A cysteine sits on one helix of Cmr5, a CRISPR type III-B protein from an Acidobacteriota bacterium, among oily side chains and close to a glutamate. That patch was the target for a 120-residue nanobody.

Target sequence: MRNLAQKRARFALECVQEANRDLNETELEKFSSFAAGSPSVILQNGFGQALVFWLSKGKSRHLKVYDALGKWLKEQGFLKAFNADRRVELIEELCEMDQRKYLAAQKESLAFLEWYKRFANSNLGG

Starting nanobody: QVQLVETGGGLVQAGGSLRLSCAASGNFRSISLFGWFRQAPGKQRELVAAIFRERFAVYADSVKGRFTISRDNTKGSVYLQMNSLKPEDTAVYYCAASNTLLSADSAAYWGRGTQVTVSS

Modelled complex:
């Protein structure tokens, strides 16, 4: 049985591998750089604000990070569903969470992004 | 369908203020993301501000502290209060809306735009 840290790391690696398959070389460089700074966007601006900002920038690098978080939070039971065709529903579910659950989702997202950014900036995602 | 109409643009002196309004009509109650974008001559359209419902507001770095986005969900109106205007704020301002992605290239609905001109 894998513990949460092992599940988190494996899921993050799979998401980076998907991004590596989907993005061209120019987009991958921008993706790696954006992923490296993604925890700071949450810490500096707030969790909901970071997600809204990423949808409002809307480049492939933003959406890859956004979707990886959505999929992981669904896997961990924070979300009822995640669908890239209806991305705003992630933020709607966050609005319905009580403070304790919201902060737990934020903390988990930050922990996930630490693995995600490491893989995005290494040859292990390839 | 949703239709968006911007008003409130015009000519203003540097340091002045304008308030843009975006009136939504049609099936706008189901739309959660609204934003303001701008395009200066010869430039790409860029994000100015976005808001999720009445709750999460975000801003481009160039306008933080000077511009405020707000939304009245009951009227279906979105506002952009623009203070301390600079000549580089001169652009056509577009209201945009979506439930999926709100970017310069990919929003579900766009207004026709309103001109803002800031003279020195």

Every structure and binding change here came from computer prediction, with no lab measurement. Numbering runs sequentially along each chain, not by an antibody scheme. Swaps were always made in the nanobody, on the best design so far, called the baseline.

At the start, the nanobody's CDR2 loop laid F52 and F56 against the target's V52, I91 and C95, while CDR1 and CDR3 met its L55 and V88.

## Design 1: L33D+R55F

L33D+R55F scored far below the starting nanobody. L33 in CDR1 had rested on the target's L55 and V88, and R55 in CDR2 had hydrogen-bonded to the backbone of its C95. The variant could not be placed reliably, but aspartate probably suited those oily neighbors poorly, and a phenylalanine side chain cannot donate that bond.

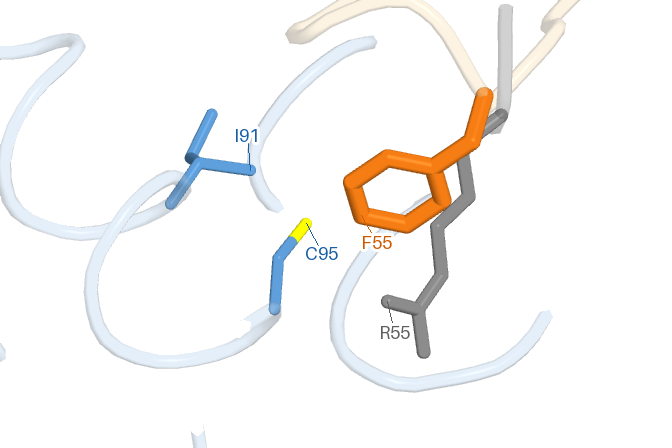
R55F overlaid on the earlier pose near target I91 and C95, with the old side chain gray, the new one orange and target residues blue. Dashes in these pictures mark polar contacts in a single prediction; the text follows the consensus of the predictions, so the two can differ.

## Design 2: R53K+V58Y+T100L

R53K+V58Y+T100L came out behind in the prediction. In CDR2, lysine kept the charge of R53 but lost its salt bridge to target E92. Tyrosine at 58 reached the target's N45 and kept F53, but left Q49 and V52. Position 100 in CDR3 only grazed the surface either way, making the CDR2 swaps the likelier cause.

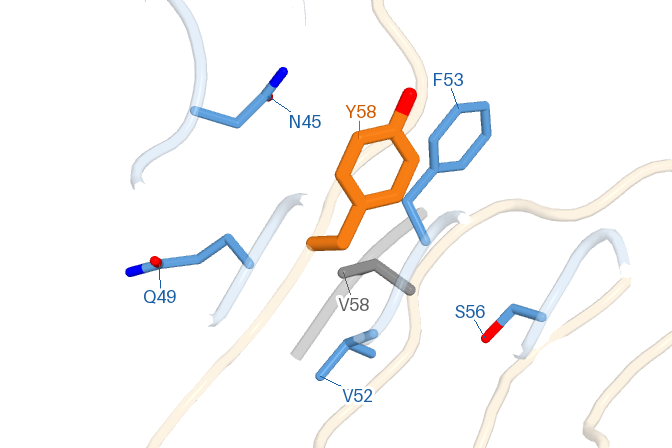
V58Y beside target N45, Q49, V52 and F53.

## Design 3: L102H+S103E

The CDR3 pair L102H+S103E was predicted to boost binding and became the baseline. The local contacts don't explain why: histidine gave up a backbone hydrogen bond to target L55, and glutamate merely brushed target L63. Elsewhere, the nanobody's framework residue L47 gained contact with target K57, and its F56 with target Y102.

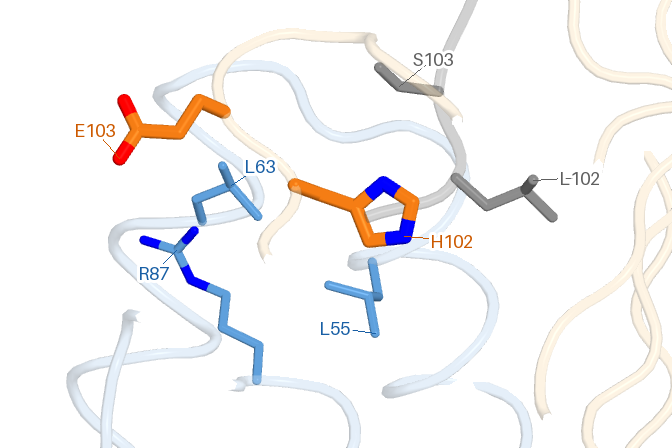
L102H+S103E near target L55, L63 and R87, with the old binder overlaid on the new pose.

## Design 4: L33M+A50K+F52P

L33M+A50K+F52P was predicted to be very harmful, and no trustworthy pose emerged. Proline removed a CDR2 ring that had spanned the target's V52, V88, I91, E92 and C95, and may have distorted the loop. Lysine added bulk and charge near target V52, while methionine replaced the leucine on target L55. Any of the three could have contributed.

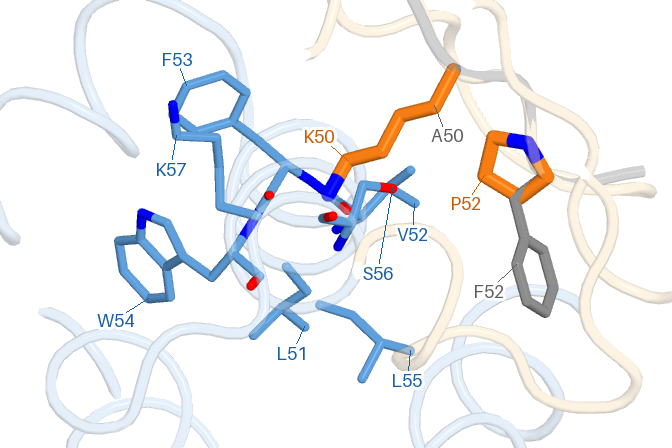
F52P+A50K overlaid on the earlier pose, beside target residues L51 through K57.

## Design 5: F52L+R53L

With F52L+R53L, the design fell far behind in the prediction. Leucine at 52 still touched the target's V52, V88 and I91 but no longer reached E92 or C95. Leucine at 53 lay against target E92 with no charge to pair with it. Being hydrophobic was apparently not enough for this pair of positions.

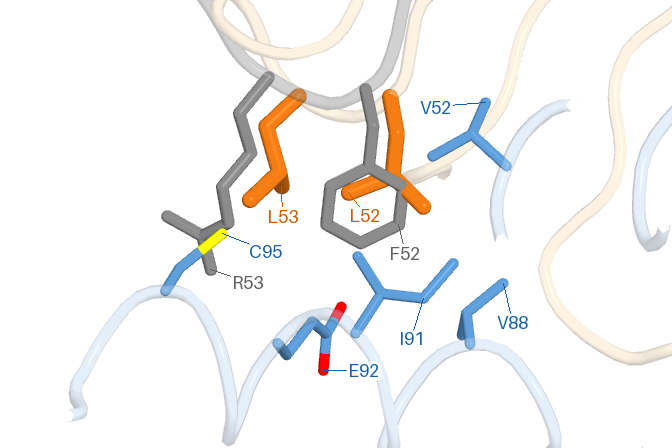
F52L+R53L against target V52, V88, I91, E92 and C95.

## Design 6: R53Y+F56D+A104V

R53Y+F56D+A104V scored far below the baseline and left the binding geometry uncertain. The nanobody's F56 had covered a broad patch including the target's G48, V52, I91 and C95, where a small, charged aspartate would probably be costly to bury. Tyrosine also removed the charge that paired with target E92. A104 in CDR3 had been peripheral.

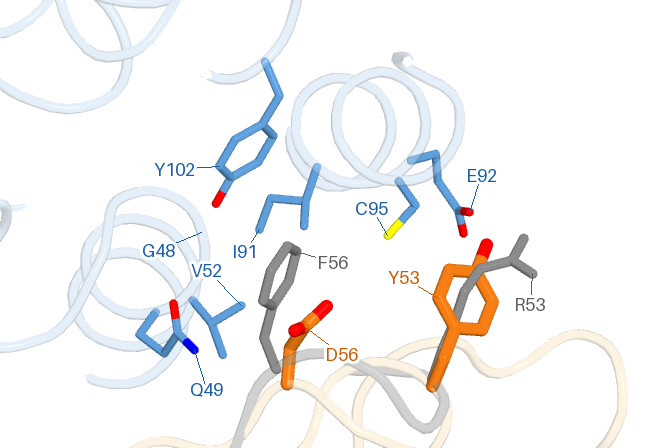
F56D+R53Y overlaid on the earlier pose near target G48, V52, I91, E92 and C95.

## Design 7: F52Y+F56S+E103D

F52Y+F56S+E103D was predicted to diminish binding sharply. With no reliable pose to inspect, the reason is an inference: serine stripped away one ring facing the target's V52 and I91, and tyrosine added a polar hydroxyl to the other. The nanobody's E103 had had little contact to lose.

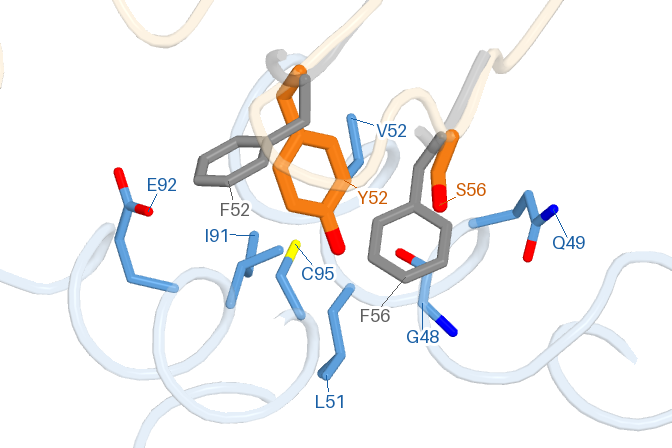
F52Y+F56S overlaid on the earlier pose near target Q49, V52, I91 and C95.

## Design 8: F52W+A57Y

F52W+A57Y came out behind the baseline in the prediction. Tryptophan kept most of phenylalanine's partners but lost target V88, and the backbone at 57 gained a hydrogen bond to target Q49. The whole pose shifted, perhaps to accommodate the larger rings, adding CDR3 contacts while breaking the bond between the nanobody's K64 and target N45.

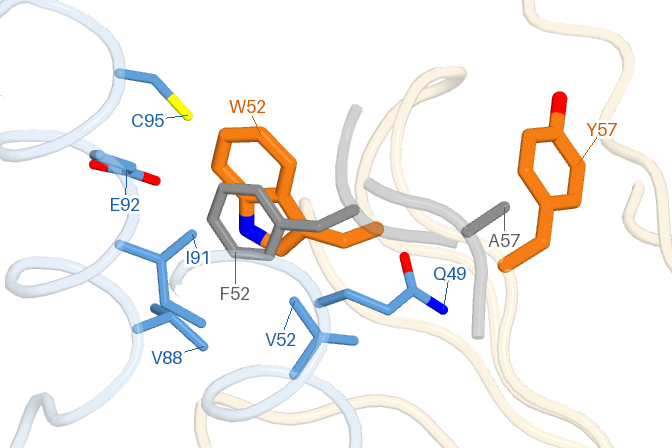
F52W+A57Y with target Q49, V52, V88, I91, E92 and C95.

## Design 9: L33T+H102N

The prediction put L33T+H102N far behind. The shorter, more polar threonine lost leucine's hold on target L55, while position 102 remained marginal. The nanobody's S32 also lost its hydrogen bond to target E92, and its L47 left the target's S56 and K57. Leucine may have helped seat CDR1, though neither swap was tested alone.

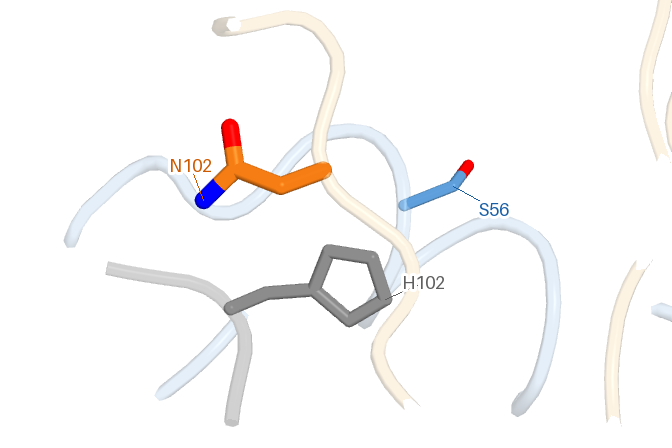
H102N near target S56, with the old binder overlaid on the new pose.

## Design 10: R53G+R55K

R53G+R55K was predicted to be strongly harmful. Glycine, having no side chain, erased the salt bridge to target E92, and lysine only skimmed target C95, where arginine had packed. The nanobody's F56 also slipped off target Y102, suggesting that one or both arginines helped steady CDR2.

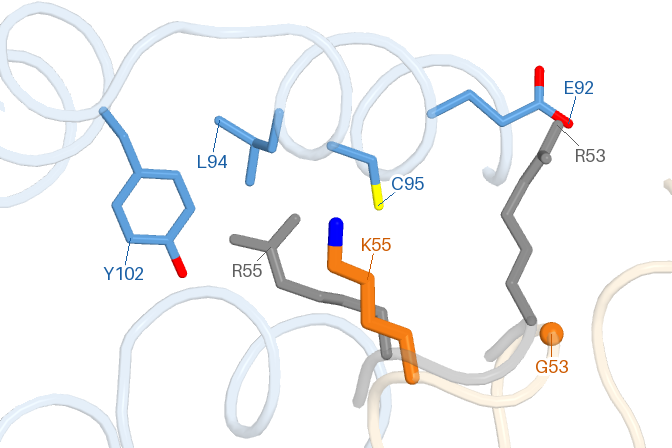
R53G+R55K near target E92, L94, C95 and Y102.

## Design 11: V58P+E103S

V58P+E103S scored above the baseline and replaced it. Proline sat on the same target residues as valine: Q49, V52 and F53. Position 103, back to its original serine, made only glancing contact. The contacts offer no clear explanation, although proline may have stiffened the end of CDR2 while keeping a compact, nonpolar surface.

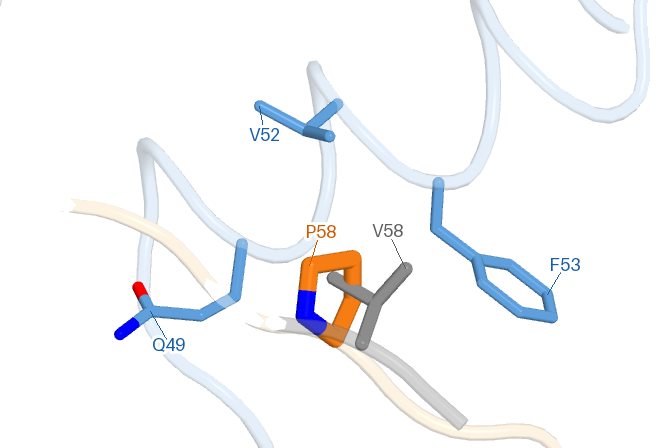
V58P against target Q49, V52 and F53.

## Design 12: T100N+L101N+H102L

T100N+L101N+H102L was predicted to be helpful, and all three swaps were carried forward. These CDR3 positions had only grazed the target in the previous baseline. Now N100 hydrogen-bonded to the target's R87 and the backbone of its A84 and D85, while N101 nestled against its L55, G58 and L63. The restored L102 regained its backbone bond to target L55 and leaned on target S56.

Asparagine's short amide can both donate and accept hydrogen bonds, which plausibly suited the exposed backbone of the target loop. The gains apparently outweighed a few losses, including the contact between the nanobody's F56 and target C95.

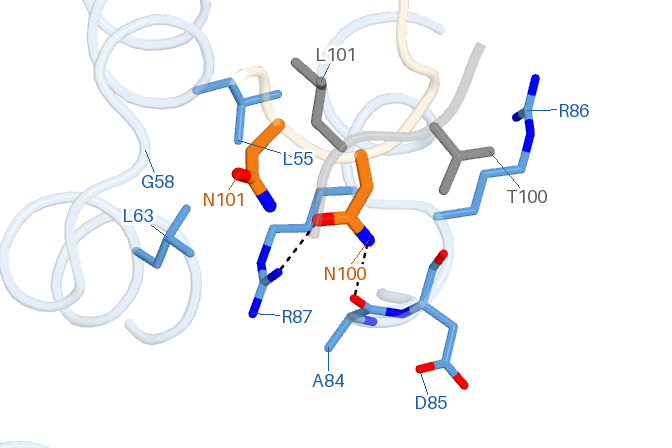
T100N+L101N with target L55, G58, L63 and A84 through R87.

## Design 13: N101M+S103Q

N101M+S103Q scored below the new baseline. Methionine kept the target's L55 and L63 but lost G58. Glutamine retained serine's contact with target G58 and added a hydrogen bond to the backbone of target K57. These contacts don't readily explain the drop, a reminder that an extra hydrogen bond need not improve a design.

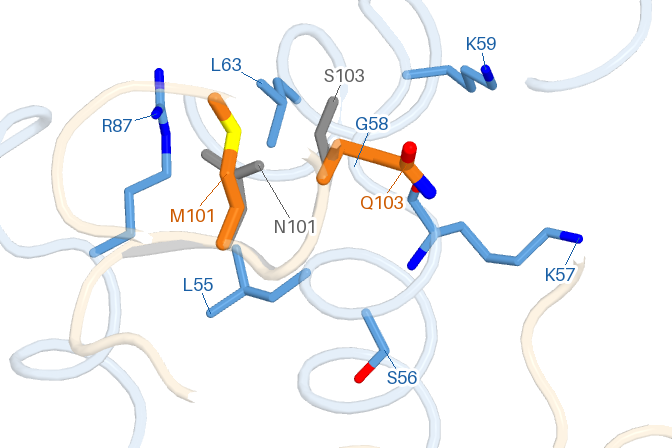
N101M+S103Q near target L55, K57, G58 and L63.

## Design 14: N99Y+L102Q

N99Y+L102Q was predicted to diminish binding. The nanobody's N99 had paired backbone to backbone with the target's R87 and V88, as its L102 had with target L55. Neither replacement kept those bonds. Side chains can influence where a loop's backbone lies, and these probably moved CDR3 out of alignment.

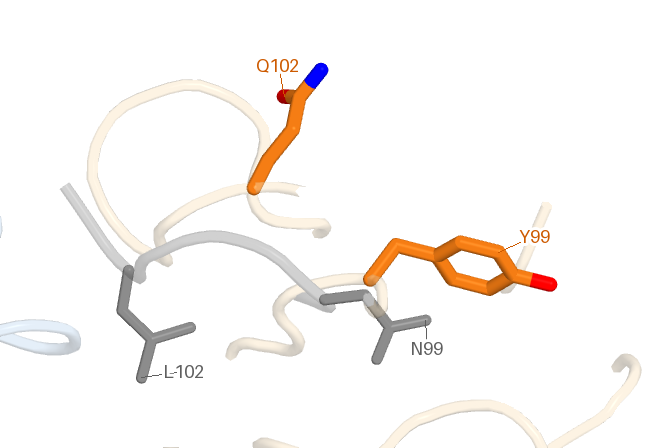
N99Y+L102Q with the old binder overlaid on the new pose and no target residue near enough to draw.

## Design 15: L33Y+N100S

L33Y+N100S came out far behind in the prediction. Tyrosine traded the target's L55 for its V52 and V88, plus a hydrogen bond to its S56. Serine lost asparagine's bonds to the target's A84, D85 and R87. It may have been too short to bridge that gap, or the new ring may have disturbed the fit.

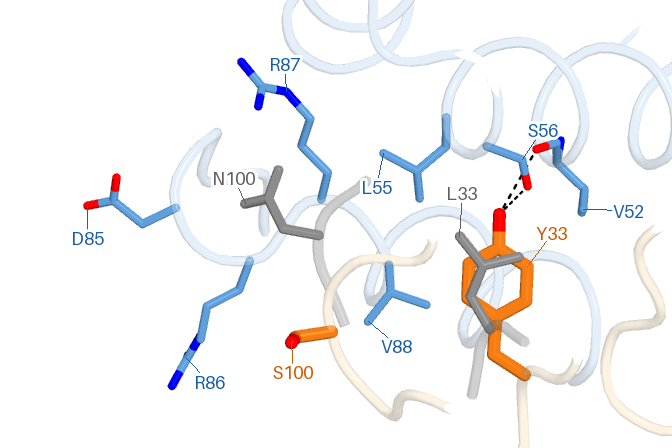
L33Y+N100S near target V52, L55, S56 and D85 through V88.

## Design 16: R53Y+P58L

R53Y+P58L was predicted to be harmful. Tyrosine still lay against target E92, but offered a hydrogen bond in place of a salt bridge. Leucine matched proline's contacts with the target's V52 and F53, yet the nanobody's L47 lost the target's F53 and K57. Either the missing charge or the extra bulk could have been responsible.

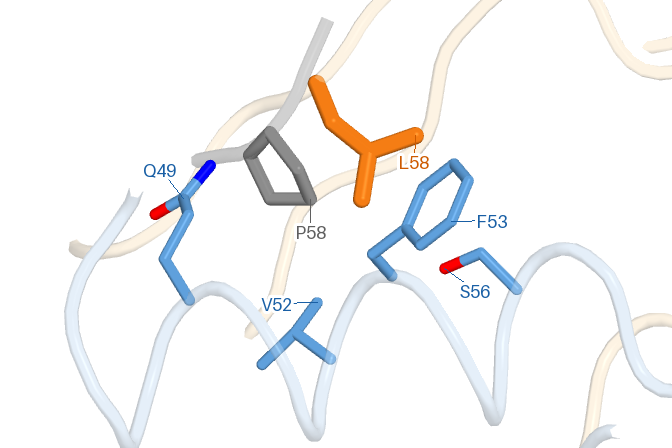
P58L beside target Q49, V52, F53 and S56.

## Design 17: A57P+Y59W+L102F

A57P+Y59W+L102F scored far below the baseline. Proline, which has no backbone NH, lost alanine's hydrogen bond to target Q49. Phenylalanine stayed on target S56 but dropped the backbone bond to target L55. Tryptophan found the target's D98, Q99 and Y102, whereas tyrosine had only brushed its F53, but that new packing apparently could not offset the losses.

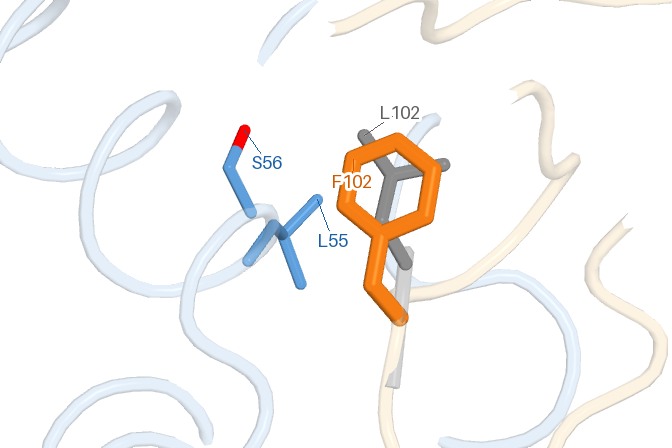
L102F beside target L55 and S56.

## Design 18: F52M+F56V

F52M+F56V ended up behind in the prediction. Methionine preserved most of the first ring's contacts but missed target C95. Valine kept the target's Q49 and V52 while losing its G48 and I91. Both were suitably oily, but probably lacked the breadth of the flat rings.

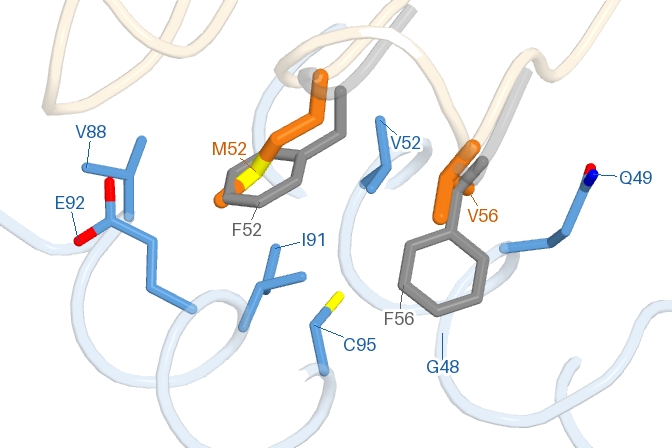
F52M+F56V against target G48, Q49, V52, I91 and C95.

## What this target wants

The best nanobody overall was design 12: QVQLVETGGGLVQAGGSLRLSCAASGNFRSISLFGWFRQAPGKQRELVAAIFRERFAPYADSVKGRFTISRDNTKGSVYLQMNSLKPEDTAVYYCAASNNNLSADSAAYWGRGTQVTVSS

It scored far above the start, with a confidently predicted interface. Because positions 102 and 103 had reverted, its net change was just V58P+T100N+L101N.

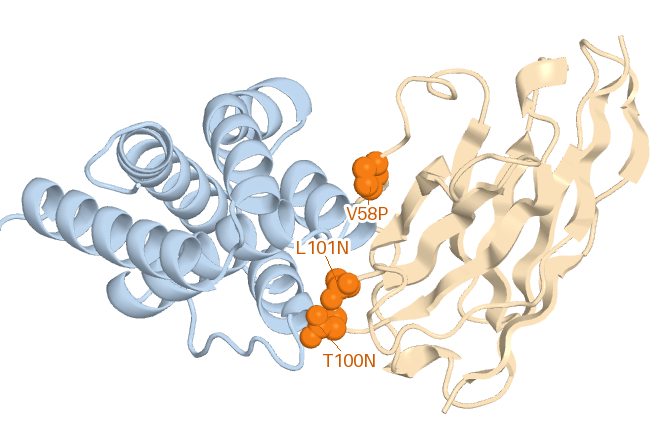
The final complex, with the target pale blue, the nanobody pale orange and side chains that differ from the start as orange spheres.

Swaps always came in groups, so preferences at single positions remain inferences. In CDR2, the predictions favored phenylalanines at 52 and 56 over the target's V52 and I91, arginine at 53 to pair with its E92, and a compact residue such as proline at 58. Leucine at 33 in CDR1 suited target L55, and every design that replaced it fell far behind.

In CDR3, the predictions favored asparagines at 99 through 101 followed by leucine, hydrogen-bonding to the target backbone around A84 to V88 and at L55. They argued against putting charged or small polar residues on the oily patch, resizing the two rings, giving up the salt bridge, or adding bulk at the expense of backbone hydrogen bonds.